A histidine sits among the alanine, leucine and acidic side chains of a helix on the target, a GyrI-like small molecule binding domain-containing protein from Chloroflexota. This helix, a second one and the adjoining loops form the site for a 125-residue nanobody.

Target sequence: MSQELPKEAMEVTYTTAEEMPQEIKNLIYEQWLPHALRGLLEGVRELPREYRDKVLKKMSRGCGVLGTPVVGVTPGMGLEAYKLHACDLQPPLGPRDIEQFGDVIQVDYHHPLDKDGKPVCHCPFVILGLIEPFPELCQCAANLGAEYIEVATGKPCHKVEVMASPHTTGDPYIRYLVYLKPPVSSNTRDE

Starting nanobody: QVQLVESGGGSVQAGGSLRLSCAASGRTSSIRLMAWFRQAPGKERENVAVINRKGDRTYYAESVKGRFTISRDNAKNTVYLQMNSLKPEDTAVYYCAAFTVETRGNFIIGADDYWGQGTQVTVSS

Backbone model:
Amino acid sequence: MSQELPKEAMEVTYTTAEEMPQEIKNLIYEQWLPHALRGLLEGVRELPREYRDKVLKKMSRGCGVLGTPVVGVTPGMGLEAYKLHACDLQPPLGPRDIEQFGDVIQVDYHHPLDKDGKPVCHCPFVILGLIEPFPELCQCAANLGAEYIEVATGKPCHKVEVMASPHTTGDPYIRYLVYLKPPVSSNTRDE
Amino acid sequence: QVQLVESGGGSVQAGGSLRLSCAASGRTSSIRLMAWFRQAPGKERENVAVINRKGDRTYYAESVKGRFTISRDNAKNTVYLQMNSLKPEDTAVYYCAAFTVETRGNFIIGADDYWGQGTQVTVSS
């Protein structure tokens, strides 16, 4: 089962990415990166909640680099255009039902279902087998969904709160609230 | 890759009606949504109405609900905005927009927006 490096690659000295043999680059992407990422994500799960939430928010920014073009949101398209686009998204994405109530936007992200009718977590880390699904991934998904709204509207989101998910309430969707402004009488801790 | 040409703007008395048209040409098969936006002097551009490719889903800004109707003619690749019961507050430059996607398999690999040059609508009291 062990993989041997090609002899030519083991004899090459490289100090820059351009000098690195393609076979070594492939091994890094195919083996080293997935194993290192698994360890990192397992570590993130073990953080206290406030630090875990900060890391997951930064992860969602990174995921948004690919996620934004994949979901098809463009800067400044506006919430109404985004709502109409998102409600018809097809597998492997899920449709999103979006409703605005004043300064709060409710989003229901409908998970694709497997053969047995169970919701499928489509986080790439879960699909690739790097981690098992865990409830905080729903917060990560909600953070990413709020980033799509920020792209569409050009306005920042102050808070994202998950109200329902397959892992917390047993629902086949993630329901989350995106707050465009702080609540009027908020005593919520941000830490 | 998509060109949009608006027409139908002009001046009208309060309470009157106008119909805007937006003809799309080029790679129109990539269009998922068509929309009308408007911008009054000193204000941010705002979404007025949106219609999907099939024409079976629409959204309207609250300020125009019940007065404006968006529709499309897919054979002509044209979207319309019927504006009834016009108010001086509707005075603005109206822009047609098209939101496109490019796909590879099941993935969207690109999304773009295209805009017309705008048409002036002026509603006098």

Numbering runs sequentially along each chain, with no antibody scheme. All structures and outcomes here are computed, and none has been tested by experiment.

In the starting model, the binder's CDR1 meets that histidine, H85. CDR2 covers the target's E80 to D88, and CDR3 reaches its G72, M77, A81 and P92. Each round modifies the best design so far.

Round 1 tests R32E in CDR1, which weakens predicted affinity for the target. The binder's arginine lies against the target's H85 and hydrogen-bonds to it, backbone included. With glutamate, the complex cannot be modelled reliably. The shorter side chain cannot donate those bonds, and its negative charge may sit badly near the target's D88. R32 stays.

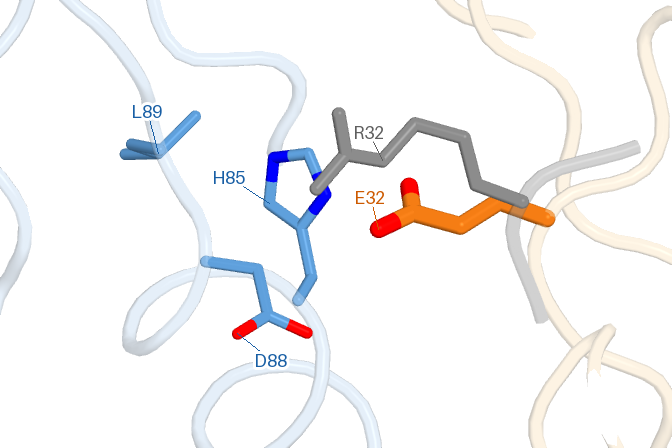
R32E near the target's H85, D88 and L89, with the old side chain in gray, the new one in orange and target residues in blue. The close-ups each come from a single predicted structure, whose polar contacts are dashed; the discussion ignores those that don't recur across predictions.

In round 2, the I108V replacement in CDR3 severely compromises predicted affinity. The isoleucine rests against the target's G72, and the valine variant finds no dependable binding position. Glycine has no side chain to meet a partner halfway, so losing even one carbon may leave the binder short of the surface. I108 stays.

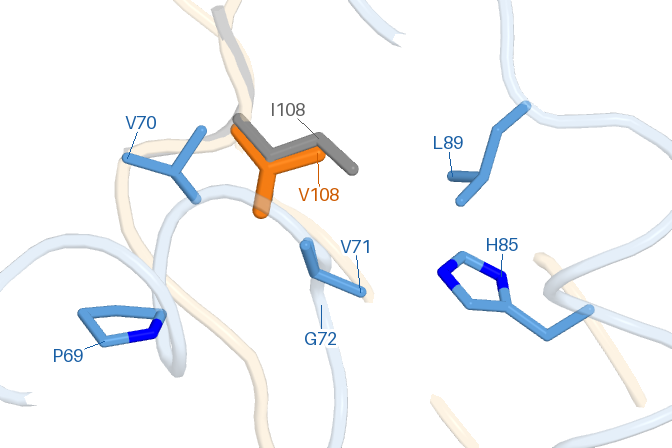
I108V beside the target's P69, V70, V71 and G72.

Round 3 is variant V50N+D112F, and its predicted affinity falls far below that of the best design so far. The binder's V50, in CDR2, sits against the target's E80, A81 and L84, while D112 in CDR3 only grazes T74. The variant's placement is too uncertain to read new contacts. A polar amide plausibly suits the alanine and leucine poorly, but the bulky phenylalanine could also be responsible. Both replacements are dropped.

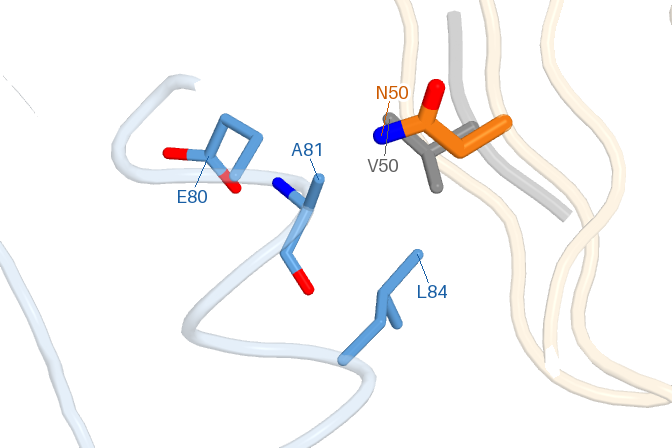
V50N facing the target's E80, A81 and L84.

Round 4 brings T58I+F107Y, a predicted improvement on the best design so far. Position 58 in CDR2 skims the target's L84 as either residue, and the CDR3 ring at 107 lies against the target's P92 with or without its hydroxyl. Elsewhere, the binder's Y59 loses contact with the target's K83. Aromatic rings generally stack well on proline, but these contacts do not explain the gain or show which replacement supplies it. Both are carried forward.

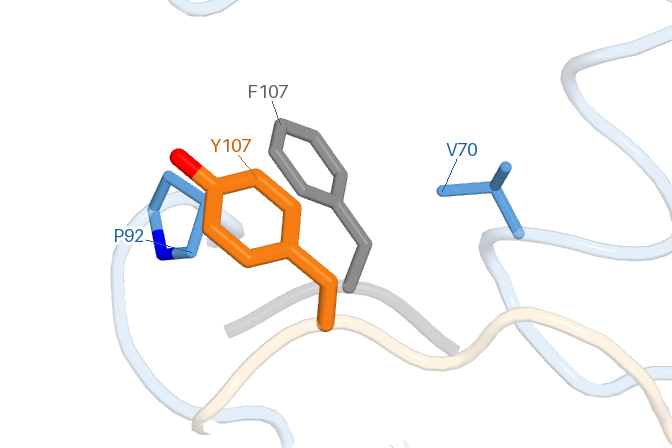
F107Y with the target's V70 and P92.

In round 5, L33W+I58L makes the predicted interaction much weaker. Beforehand, the binder's L33 in CDR1 nestles against the target's A81 and H85, and I58 just brushes L84. Afterwards, no trustworthy arrangement emerges. Tryptophan may be too large for the space against the helix, although the effect of leucine at 58 cannot be separated out. Neither is kept.

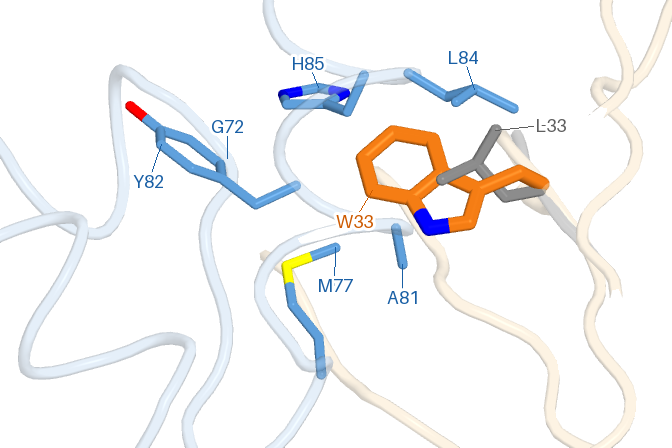
L33W, laid onto the earlier design's pose, among the target's M77, A81, L84 and H85.

Round 6 tries R32Y+R57S, and predicted affinity is badly compromised. The binder's R32 hydrogen-bonds to the target's H85. R57, in CDR2, runs along the target's L84, C87 and D88 and forms a salt bridge with the aspartate. The variant cannot be placed with confidence. Serine has neither the reach nor the charge to do the work of R57, and tyrosine may be a poor substitute at 32, so either could account for the loss. Both arginines stay.

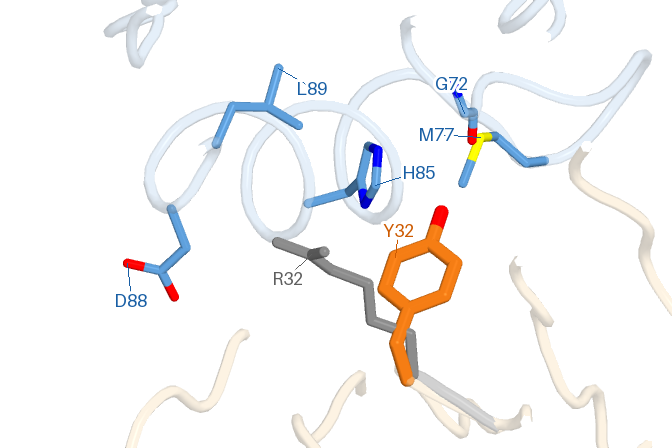
R32Y, laid onto the earlier design's pose, near the target's H85, D88 and L89.

Round 7 tests L33I, which improves predicted affinity. Like leucine, isoleucine touches the target's A81 and H85, and it also reaches L84. Moving the branch closer to the backbone seems to fit this helix face better without adding bulk. The binder's R32 loses its hydrogen bond to H85, so that bond appears dispensable here. I33 is carried forward.

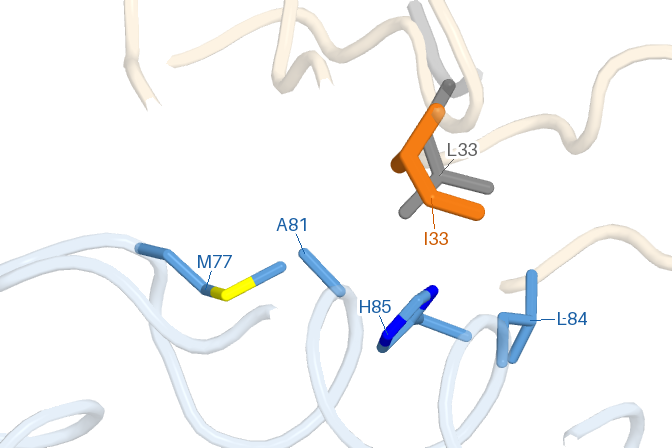
L33I against the target's M77, A81, L84 and H85.

In round 8, the F99L+D113M pair in CDR3 reduces predicted affinity. The binder's F99 covers the target's M77 and A81, whereas leucine keeps M77 and trades A81 for H85. Position 113 shifts from the target's T74 to M77. The binder's N106 gains contact with the target's Q90, and I108 with V71 and G72, while R57 fits less closely against D88. The new contacts may not make up for the missing ring over A81, though neither replacement is tested alone. Both are dropped.

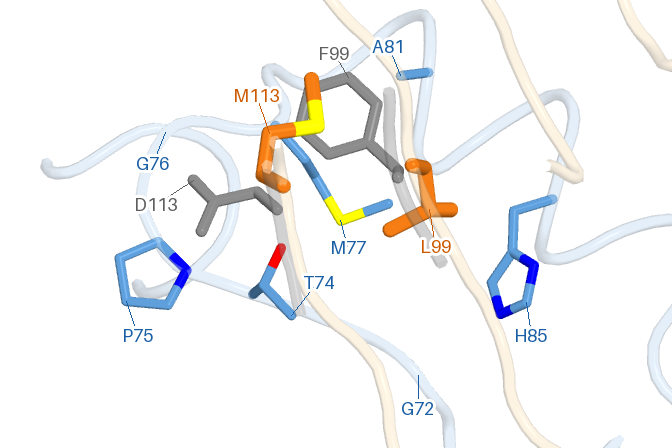
F99L+D113M around the target's T74, M77, A81 and H85.

Round 9 is variant Y59F in CDR2, with predicted affinity about level with the best design so far. Either ring leans on the target's E80, which suggests that the hydroxyl adds little. The binder's R57 loses its close fit against the target's D88, at no evident cost. Y59 stays.

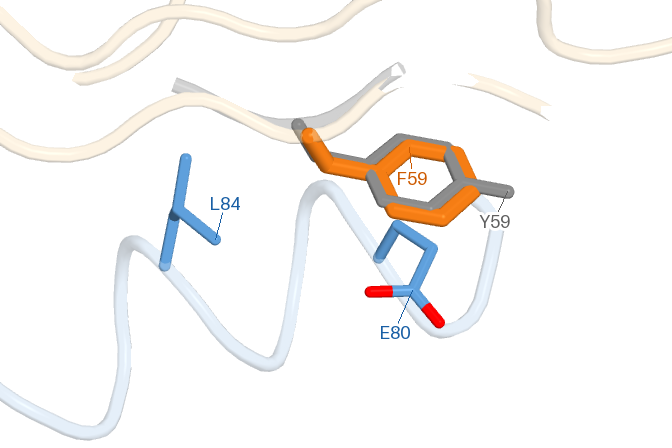
Y59F beside the target's E80 and L84.

Round 10 brings N106F in CDR3, a predicted step back from the best design so far. The asparagine lightly touches the target's P91 and P92, but phenylalanine makes no lasting contact with the target. Nearby prolines evidently do not guarantee a stacking partner, and the ring may simply be left exposed. N106 stays.

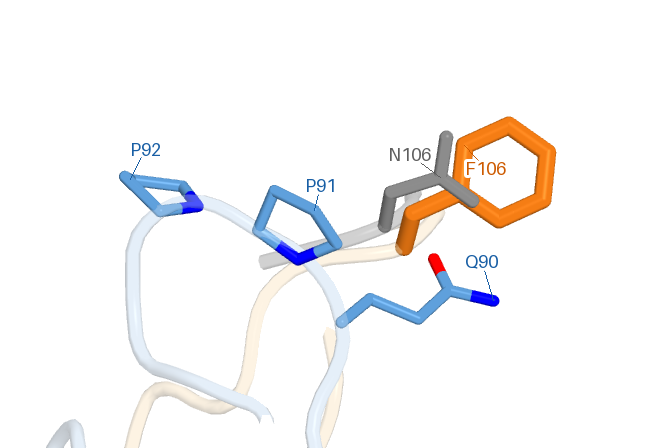
N106F near the target's Q90, P91 and P92.

In round 11, I109L in CDR3 makes the predicted interaction neither clearly stronger nor weaker. Both side chains only graze the target's V70, and at so loose a contact the position of the branch probably matters little. I109 stays.

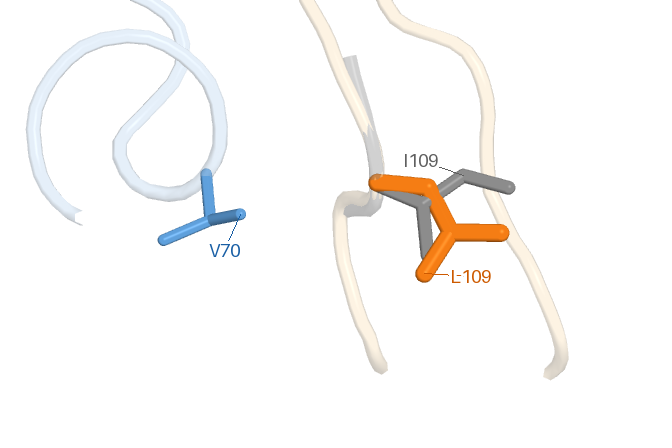
I109L next to the target's V70.

Round 12 tries I33V, and predicted affinity is essentially unaltered. Valine keeps the contacts with the target's A81, L84 and H85, although the binder's R57 eases away from D88. Valine and isoleucine both branch at the first side-chain carbon, so that shape may matter more here than length. I33 stays.

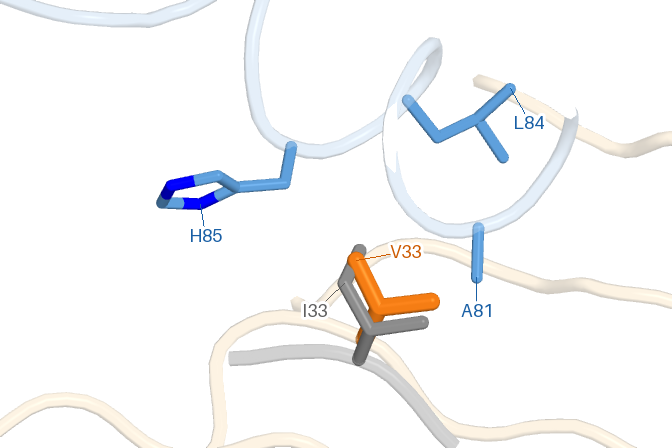
I33V facing the target's A81, L84 and H85.

Round 13 tests V50P, which weakens predicted affinity. Valine now contacts the target's A81 and L84. Proline touches both and adds E80, but the binder's R57 loses its contact with L84. Proline restricts the backbone and lacks an amide hydrogen, so it may distort the strand leading into CDR2. V50 stays.

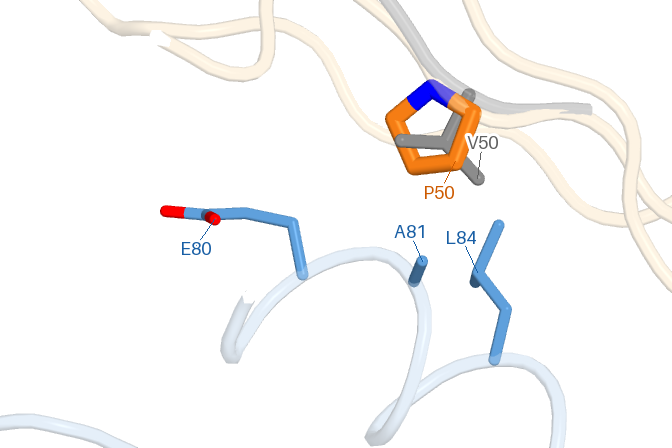
V50P against the target's E80, A81 and L84.

In round 14, the D113G replacement in CDR3 boosts predicted affinity. Aspartate presses against the target's T74, while glycine hardly meets it. No new contact explains the gain. Removing a charge from the edge of the interface, or letting the loop relax, might be what helps. G113 is carried forward.

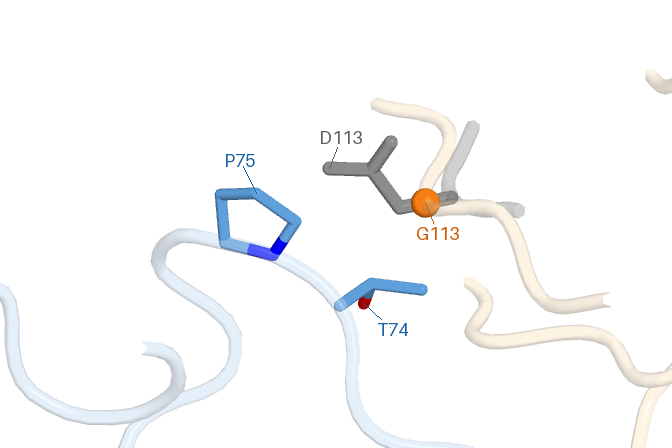
D113G beside the target's T74 and P75.

Round 15 is variant I33N+Y59R, and its predicted affinity drops far below that of the best design so far. Asparagine gives up isoleucine's snug contact with the target's A81, L84 and H85 for a hydrogen bond to the A81 backbone. Arginine keeps tyrosine's contact with the target's E80 and adds a salt bridge, but brings its positive charge close to the target's K83. The binder's R57 also loosens against D88. Lost nonpolar contact and charge repulsion could each outweigh the new polar bonds. Neither replacement is kept.

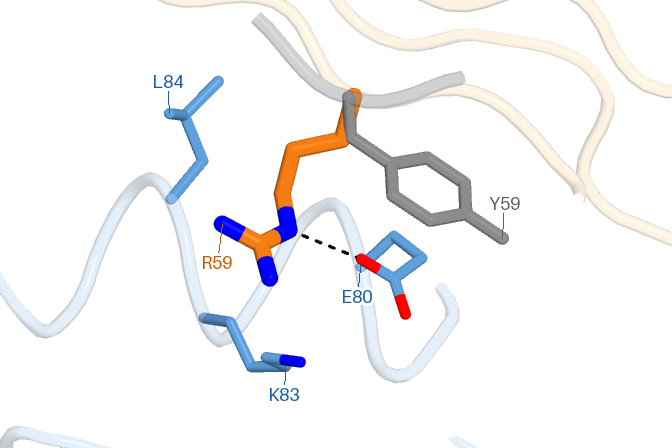
Y59R among the target's E80, K83 and L84.

The best design overall comes from round 14 and carries L33I+T58I+F107Y+D113G. It is predicted to bind far better than the starting nanobody, with moderate confidence in the modelled interface.

Final nanobody: QVQLVESGGGSVQAGGSLRLSCAASGRTSSIRIMAWFRQAPGKERENVAVINRKGDRIYYAESVKGRFTISRDNAKNTVYLQMNSLKPEDTAVYYCAAFTVETRGNYIIGADGYWGQGTQVTVSS

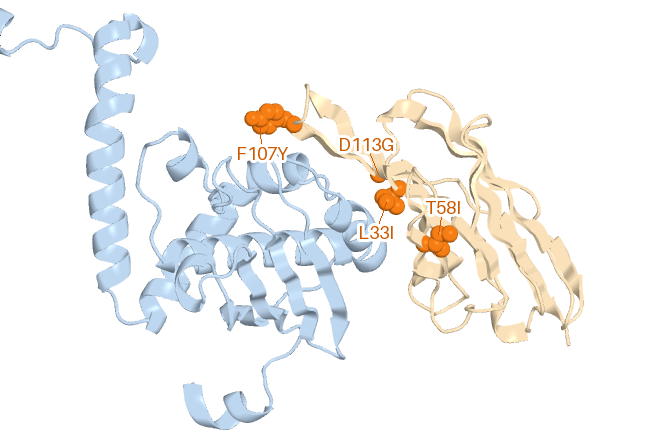
The whole final complex, with the target in pale blue, the binder in pale orange and the side chains that differ from the start as orange spheres.

The predictions favor a binder that covers the target's A81, L84 and H85 with compact nonpolar side chains: isoleucine or valine at 33, and valine at 50. Around that core, the favored design has R57 stretching along the target's L84 and C87 to pair with D88, and tyrosine or phenylalanine at 59 against E80. In CDR3, it has F99 over the target's M77 and A81, Y107 on P92, I108 against V70 and G72, and A111 also at G72. Glycine is preferred to aspartate at 113, and R32 is worth retaining even without its hydrogen bond to H85.

The predictions argue against glutamate at binder position 32, proline at 50, phenylalanine at 106 and shortening I108 to valine. Paired replacements give less certain warnings against asparagine at 33 or 50, tryptophan at 33, arginine at 59, and giving up R57 or F99. On this target, a close nonpolar fit appears to count for more than an added hydrogen bond or salt bridge.